Engineer: The target is the ClpX-type ZB domain-containing protein from the Terrabacteria group, possibly a single domain of it, and the binder is an antibody Fv with a heavy and a light chain. Residues are numbered sequentially along each chain shown.
Target sequence: MTGEDLKCSFCNKQQAQVKKLIKGLEANICDECINHFTVSVERPMKIFDGYKSKCSFCGRTQRNENDIFYEKNGVYICYECLDLCRQILE
Starting binder, heavy and light: VH: QVQLVQSGAEVKKPGASVKVSCKASGYNIAQDFINWVRQAPGQGLEWMGNIIPFFDTINYNEKFKNRVTMTRDTSTSTVYMELSSLRSEDTAVYYCARLYFAPDYYWGQGTLVTVSS VL: DIVMTQSPDSLAVSLGERATINCKSSQSLFGILSKKNELTWYQQKPGQPPKLLIYWASNRASGVPDRFSGSGSGTDFTLTISSLQAEDVAVYYCQNGPRYRPTFGGGTKVEIK

Co-folded model of the target and the binder:
Amino acid sequence: MTGEDLKCSFCNKQQAQVKKLIKGLEANICDECINHFTVSVERPMKIFDGYKSKCSFCGRTQRNENDIFYEKNGVYICYECLDLCRQILE
Amino acid sequence: QVQLVQSGAEVKKPGASVKVSCKASGYNIAQDFINWVRQAPGQGLEWMGNIIPFFDTINYNEKFKNRVTMTRDTSTSTVYMELSSLRSEDTAVYYCARLYFAPDYYWGQGTLVTVSS
Amino acid sequence: DIVMTQSPDSLAVSLGERATINCKSSQSLFGILSKKNELTWYQQKPGQPPKLLIYWASNRASGVPDRFSGSGSGTDFTLTISSLQAEDVAVYYCQNGPRYRPTFGGGTKVEIK
Repeated sequence: MTGEDLKCSFCNKQQAQVKKLIKGLEANICDECINHFTVSVERPMKIFDGYKSKCSFCGRTQRNENDIFYEKNGVYICYECLDLCRQILE
Repeated sequence: QVQLVQSGAEVKKPGASVKVSCKASGYNIAQDFINWVRQAPGQGLEWMGNIIPFFDTINYNEKFKNRVTMTRDTSTSTVYMELSSLRSEDTAVYYCARLYFAPDYYWGQGTLVTVSS
Repeated sequence: DIVMTQSPDSLAVSLGERATINCKSSQSLFGILSKKNELTWYQQKPGQPPKLLIYWASNRASGVPDRFSGSGSGTDFTLTISSLQAEDVAVYYCQNGPRYRPTFGGGTKVEIK
């Protein structure tokens, strides 16, 4: 991502359009998407190609299907990073 | 196997500063979620703060926020904790520790800092 | 920040007997996303860093003997040593976490009676 317009990697809203934007290593997530994933997600999303997915926020590699990752728009967030984002918003 | 290795013991006078380093074998700790915890002689564990590089975030325990600085150096794969304006009650063992991604928890060996006249 | 309260402060137990350590948190440690109680137990011997004993309230870490067990939920947690051995003489700490801002209980010193 260039630094010209920081935006949420999941919903594409710009930084000025959201209350909080948390920047990870290769992606950003806004408060609205953090809350959406927290409320809406009842089970892990299907993992593309299984064990090679890499969290776009912390860089950790998914090791097995029990490593819960969430995906949208080719962007991945592991449940640990999502939960950490939620705790940062509190 | 991951091992956190800290810099050696230090003896300091009141009013001085100390900077403790922490490095991991096998990966770049400067990109990891690292906590600093201290333990005064005969006392419990006291959380001092953390650095979360992948979120570009540093958090300090309010007790220390005016005296502590936590930094990282990605080129040397090292994290640091610096405590200034040392007092005798700052005599403690200082630990770096990885404490978020259970069960992969790692503690450094500890760095004894002695503050004495 | 979450306050962690351990009891007792010290405990003397005969070899082979049961040791029970309690930990209370000022608010629930049940994780909404993890669906687990986010409570960690450590063992610490003199001159050593803390050693992970139990994670997620009840999961033994690798290499931890079966005599160690963790239980409880919400705000009330227990570490049990079913048959105390000489090598179990140590201080035991609970911690809220995994957590953004972890905090620790005051510790429980376990000795042989």

Engineer: How does the starting design sit on the target?

Analyst: In the model, it covers the target's helical stretch from Y79 to I88 and the nearby loops around L25 and F57 to R60. Heavy F54 and F55, in CDR-H2, fill a greasy patch: F54 meets L25, F57, C58, C81 and L84, while F55 reaches I22, G24, F57, C81, L84, C85 and I88. In CDR-H3, heavy Y100 hydrogen-bonds through its side chain to the backbone of E80 and L84, and heavy F101 lies against R60 and E80. On the light chain, L33 meets T38, L82 and D83, Y100 meets L84, Q87 and I88, and R99 bonds to Q87 and pairs with E90. One awkward spot is light E38, whose negative charge sits near that of D83.

Engineer: How far can these answers be trusted?

Analyst: The structures are computed, and so is the direction of every binding change; no measurement has confirmed any of it.

Engineer: The first variant combines heavy F33L in CDR-H1, heavy Y100D in CDR-H3 and light R99D in CDR-L3. Could these replacements weaken the interaction with the target?

Analyst: Yes, the prediction is a large loss, so the starting design stays the reference. Heavy F33 rests on L84, heavy Y100 bonds to E80 and L84, and light R99 pairs with E90. With all three changed, the model no longer places these residues reliably, so there are no new contacts to read. One plausible contributor is charge: both aspartates put negative charge near acidic target residues. The three replacements can't be separated here.

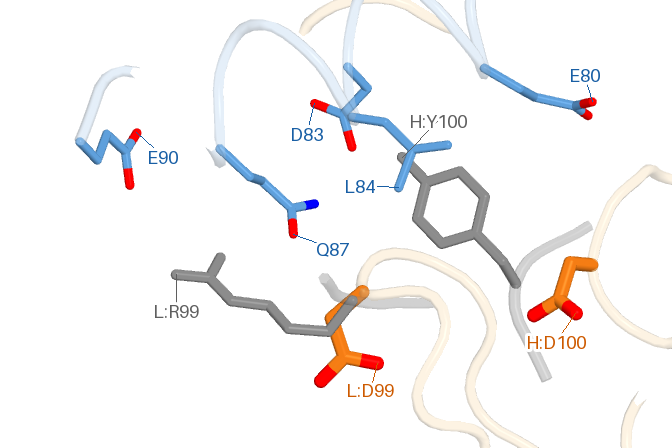
Heavy Y100D and light R99D near target E80, D83, L84, Q87 and E90, with the old side chains in gray, the new ones in orange and the target's residues in blue. Here and below, any dashes link polar atoms that lie close in one sampled model; a bond that most other predictions lack is treated as absent in the text.

Engineer: Next is light Y100L alone, in CDR-L3. Where does this variant land relative to the reference?

Analyst: Above it, by prediction, so L100 is carried forward. Leucine keeps the tyrosine's contacts with L84, Q87 and I88, and the light-chain backbone still bonds to Q87. Since L84 and I88 are greasy, a purely hydrophobic side chain probably suits this spot at least as well as one with a hydroxyl. Elsewhere, light S34 now meets Y79, while heavy Y100 loses its bond to the backbone of L84.

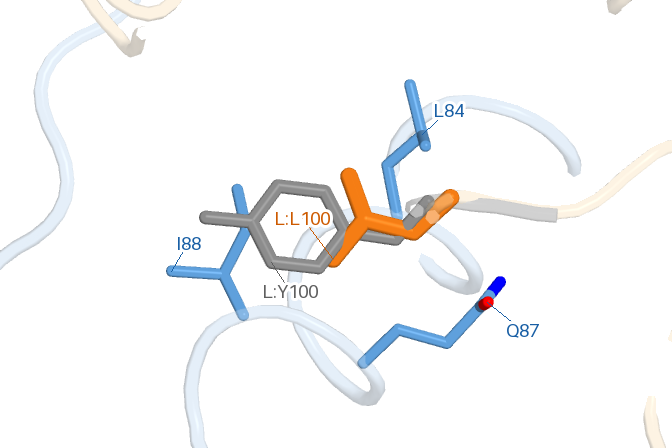
Light Y100L beside target L84, Q87 and I88.

Engineer: Now heavy F54R in CDR-H2, heavy Y100R in CDR-H3 and light R101S in CDR-L3, together. Compared with the reference, does this variant have improved binding?

Analyst: No, it is expected to decline sharply, and the reference is unchanged. Heavy F54 touches five target residues, but R54 keeps only L25. Heavy R100 still lies against L84 but loses the side-chain bond to the backbone of E80. Light R101 has only a faint contact with Q87, and S101 has none that lasts. A charged side chain is probably a poor replacement for phenylalanine in the greasy patch, though the bundle doesn't prove that F54R is the cause.

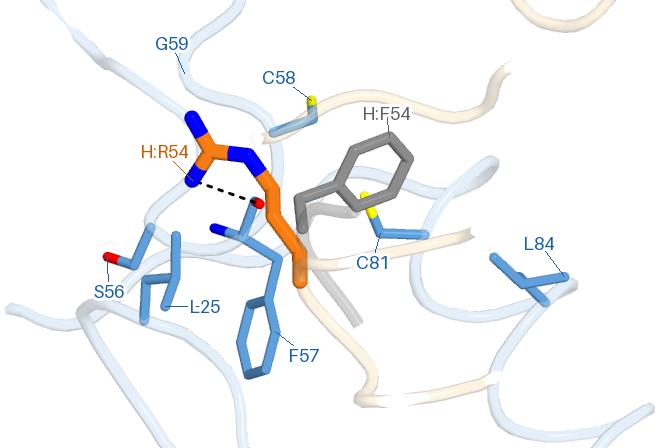
Heavy F54R among target L25, S56, F57, C58, G59, C81 and L84.

Engineer: Heavy L99F, in CDR-H3, is a single replacement. Does the variant lose or gain affinity relative to the reference?

Analyst: Neither, according to the prediction, and the reference stays as it is. L99 has no steady contact with the target, and neither does F99. A larger, aromatic side chain probably changes little where there is no target surface within reach.

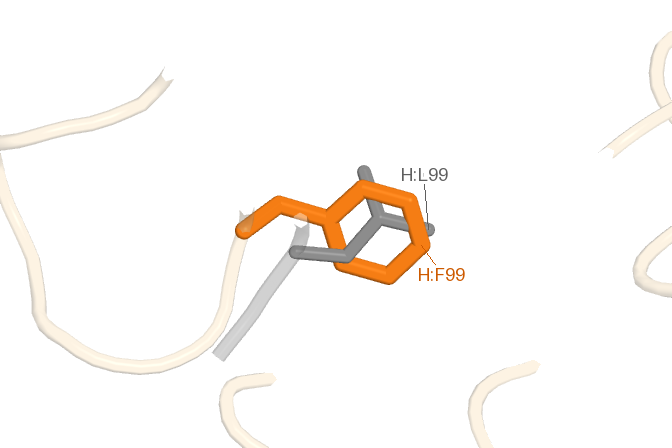
Heavy L99F, with no target residue close enough to be drawn.

Engineer: The next variant carries heavy F54W, light L33H in CDR-L1 and light L100F. Could it weaken the interaction with the target?

Analyst: Yes, it likely does, so the reference is retained. W54 keeps L25, F57 and C58 but loses C81 and L84. Light H33 actually gains contacts, with V41, Y70 and Y79, plus a hydrogen bond to Y70. Light F100 keeps the same contacts as L100. The lost reach of W54 may matter, but nothing here isolates it, and the extra contacts at light 33 evidently don't rescue the variant.

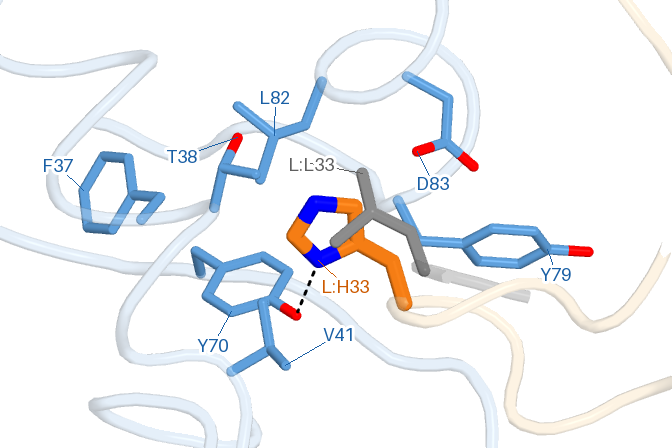
Light L33H near target F37, T38, V41, Y70, Y79, L82 and D83.

Engineer: Then heavy F55L in CDR-H2, with heavy R98E and F101Y in CDR-H3. Where does that variant land?

Analyst: On par with the reference in the prediction, so nothing is carried forward. L55 keeps I22, F57, L84 and C85 but gives up G24, C81 and I88. R98 only grazes R60, and E98 has no steady contact. Y101 stays against R60 and E80 but loses C58. The contacts thin out without a predicted penalty, and they don't show what compensates.

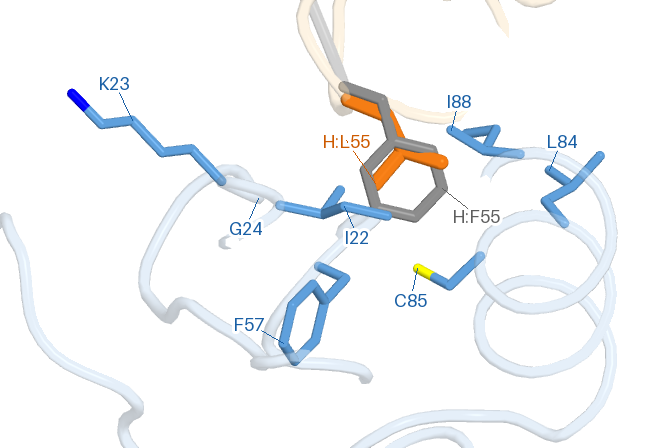
Heavy F55L near target I22, K23, G24, F57, L84, C85 and I88.

Engineer: Heavy P53I in CDR-H2, heavy Y100R in CDR-H3 and light P98A in CDR-L3 come next. Against the reference, does binding improve?

Analyst: Yes, binding is predicted to improve, and all three replacements join the reference. Heavy R100 trades the tyrosine's bond to the backbone of E80 for salt bridges with E80 and D83, and it still rests on L84. Light A98 gains a backbone hydrogen bond to Q87, where P98 has no steady contact. Heavy 53 touches nothing steadily before or after. Opposite charges at heavy 100 are a likely contributor, but the gain belongs to the set. Heavy D104 also now forms a salt bridge with R63.

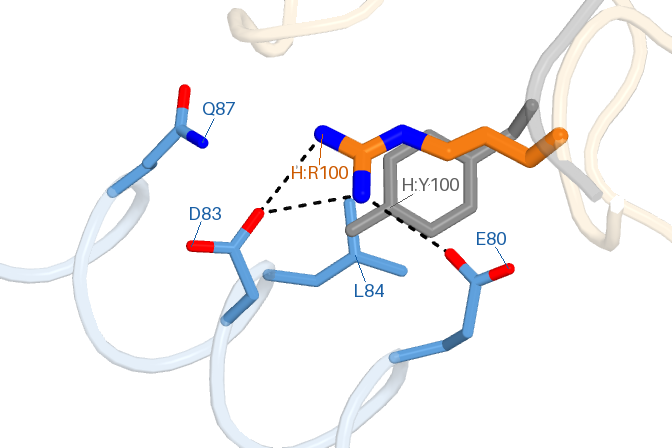
Heavy Y100R near target E80, D83, L84 and Q87.

Engineer: Heavy D104W, in CDR-H3, is tried alone. Does it lose or gain affinity?

Analyst: It loses affinity in the prediction, and the reference keeps D104. The aspartate forms salt bridges with R60 and R63; the tryptophan only lies against R63. Losing the negative charge between two arginines is the probable reason.

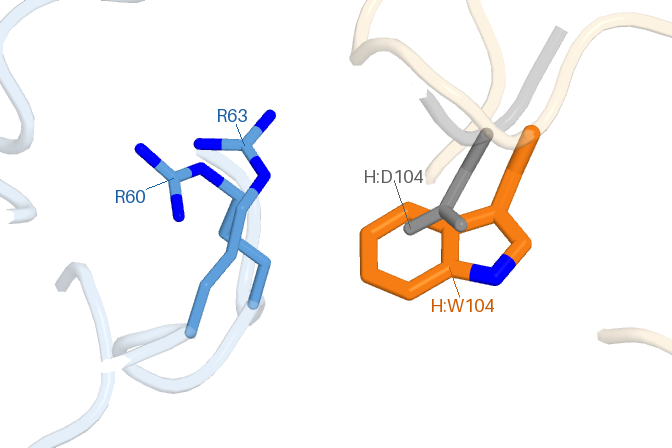
Heavy D104W beside target R60 and R63.

Engineer: Heavy F54Y, F55L and F101V are combined next. Could they weaken the interaction?

Analyst: Yes, a weaker interaction is predicted, so the reference stands. Y54 keeps every contact of F54. L55 holds only F57, L84 and C85, losing I22, G24, C81 and I88. V101 still meets E80 but loses R60 and its backbone bond to E80, and the salt bridges of heavy D104 disappear too. The smaller side chains at 55 and 101 probably fill less space, though their shares can't be divided.

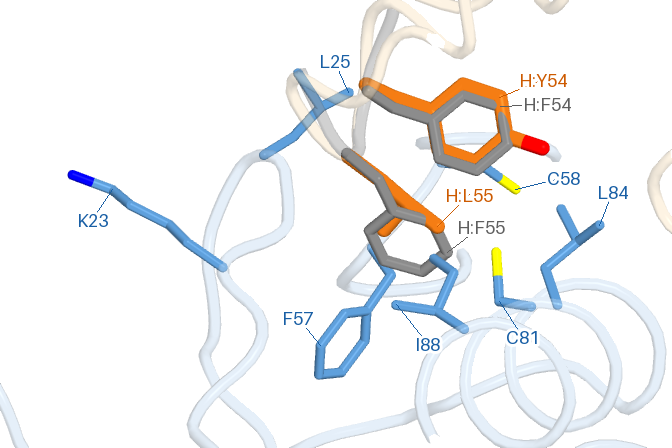
Heavy F54Y and F55L near target K23, L25, F57, C58, C81, L84 and I88.

Engineer: What about heavy F101K on its own? Where does it land?

Analyst: Below the reference, by prediction, so F101 stays. K101 keeps the contacts with R60 and E80 and the backbone bond to E80, so a contact list alone would miss the problem. The likely trouble is a positive charge placed against R60, also positive. The salt bridge between heavy D104 and R60 is lost as well.

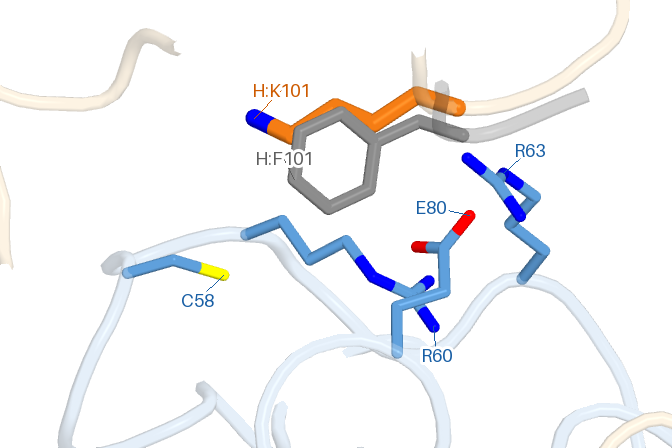
Heavy F101K near target C58, R60, R63 and E80.

Engineer: Heavy F54A is another single replacement. Compared with the reference, is binding improved?

Analyst: No, a large decline is predicted, and F54 is kept. The phenylalanine covers L25, F57, C58, C81 and L84, whereas A54 makes only fleeting contact with K23, G24 and F57. Alanine is probably too small to fill the patch. Because nothing else changes, this result points directly at position 54.

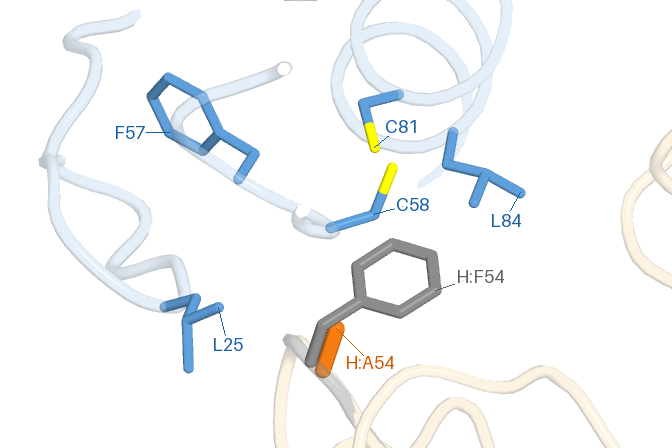
Heavy F54A near target L25, F57, C58, C81 and L84.

Engineer: Heavy T57Y sits near the edge of CDR-H2's contacts. Does that variant lose or gain affinity?

Analyst: Neither is predicted, and the reference doesn't change. T57 just grazes I88, while Y57 rests on it more firmly. One added contact with a single residue is apparently not worth much here.

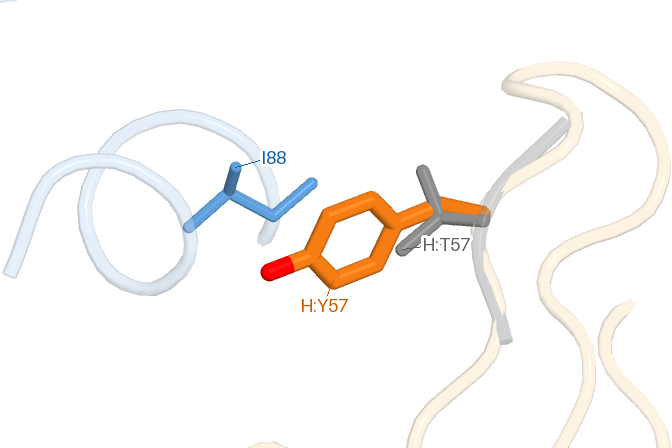
Heavy T57Y beside target I88.

Engineer: Heavy D104E keeps the charge but lengthens the side chain. Could it weaken the interaction?

Analyst: Unlikely; binding should stay similar, so D104 remains in the reference. E104 forms the same salt bridges with R60 and R63. The shared negative charge is the simplest explanation.

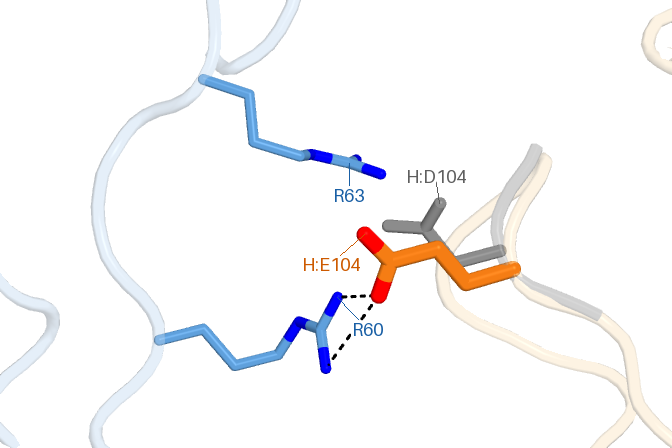
Heavy D104E beside target R60 and R63.

Engineer: Light W56F, in CDR-L2, is next. Where does it land relative to the reference?

Analyst: On par, as modelled, and W56 is retained. W56 lies against N66; F56 loses that and has only a slight contact with Y79. The tryptophan's contact with N66 probably contributes little.

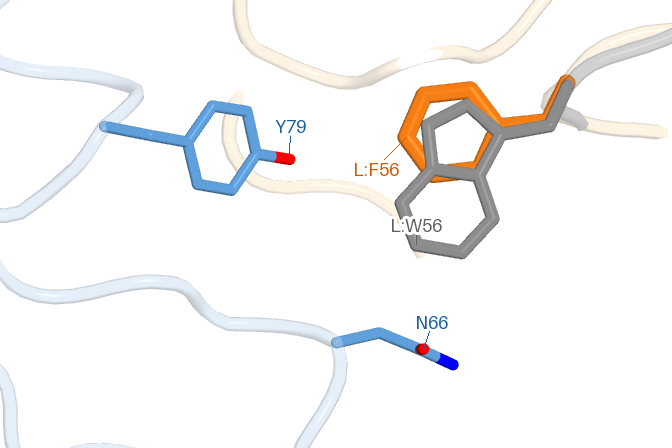
Light W56F near target N66 and Y79.

Engineer: Heavy F33V, in CDR-H1, is tried alone. Does it have improved binding over the reference?

Analyst: Yes, improvement is predicted, and V33 is carried forward. The local contacts don't explain why: F33 rests on L84, while the smaller V33 only skims it. Elsewhere, heavy F101 gains a backbone bond to R63, and heavy F55 loses I88. The result does suggest that a large aromatic side chain isn't needed at 33.

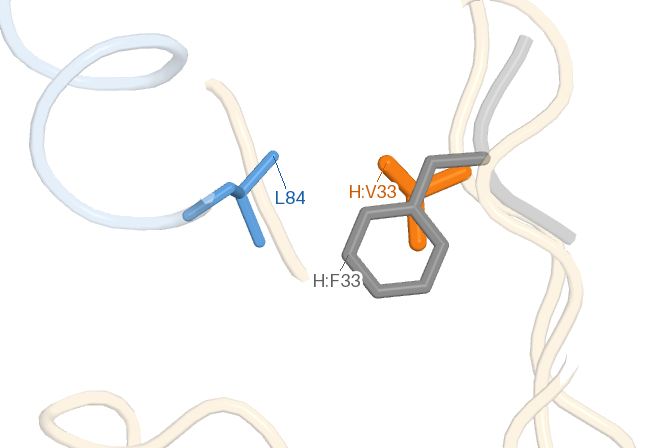
Heavy F33V beside target L84.

Engineer: Heavy D104E is tried again, now on the reference with V33. Does it lose or gain affinity?

Analyst: Neither, in the prediction, so the reference again keeps D104. There, D104 pairs with R63; E104 pairs with both R60 and R63. The extra pairing brings no predicted gain, and the acidic charge is again preserved.

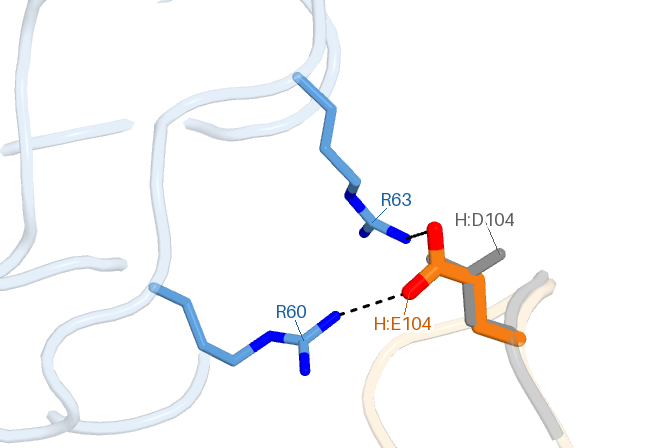
Heavy D104E beside target R60 and R63, in the reference carrying V33.

Engineer: Which design is the overall best, and how does it differ from the start?

Analyst: It is the reference with heavy F33V, P53I and Y100R, and light P98A and Y100L. It is predicted to bind far better than the starting design, and its modelled interface is confident, though still unmeasured.
Final binder, heavy and light: VH: QVQLVQSGAEVKKPGASVKVSCKASGYNIAQDVINWVRQAPGQGLEWMGNIIIFFDTINYNEKFKNRVTMTRDTSTSTVYMELSSLRSEDTAVYYCARLRFAPDYYWGQGTLVTVSS VL: DIVMTQSPDSLAVSLGERATINCKSSQSLFGILSKKNELTWYQQKPGQPPKLLIYWASNRASGVPDRFSGSGSGTDFTLTISSLQAEDVAVYYCQNGARLRPTFGGGTKVEIK

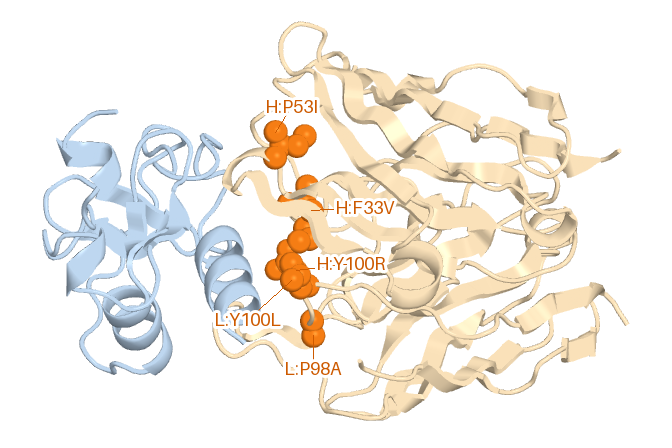
The whole final complex, with the target in pale blue, the binder in pale orange and the side chains that differ from the start as orange spheres.

Engineer: So what does this target want from a binder?

Analyst: The predictions favor a large aromatic side chain at heavy 54, in the patch formed by L25, F57, C58, C81 and L84. Phenylalanine is the best supported: alanine alone costs a lot, and the variants with arginine, tryptophan or tyrosine there all fall short, though each carries other replacements. Heavy 55 also faces greasy surface. Leucine there appears in one variant on par and one below, so phenylalanine is the safer choice, not a proven need.

Engineer: And the charged side of the interface?

Analyst: Heavy 100 faces E80 and D83, which favors a positive side chain. Arginine is in the final design, although it also appears in a failed bundle with F54R, and aspartate appears only in a poor bundle. Heavy 104 faces R60 and R63 and wants a negative charge: aspartate and glutamate are equivalent in the predictions, while tryptophan is worse. Between these sites, heavy 101 should avoid lysine, which sits against R60. Phenylalanine is favored there; tyrosine is tolerated in one bundle, and valine belongs to a weaker one.

Engineer: What about the rest?

Analyst: At light 100, leucine is favored over tyrosine, beside L84, Q87 and I88; phenylalanine is unproven, since it was tried only in a weaker bundle. Light A98 comes with a backbone bond to Q87, but its own share of the gain is unknown. Heavy 33 favors valine over phenylalanine for reasons the contacts leave open. Heavy 57, heavy 99 and light 56 tolerate the replacements tried, so they offer little leverage. Overall, the predictions favor filling the greasy patch, matching charges on either side of it, and not counting contacts as if each were worth the same.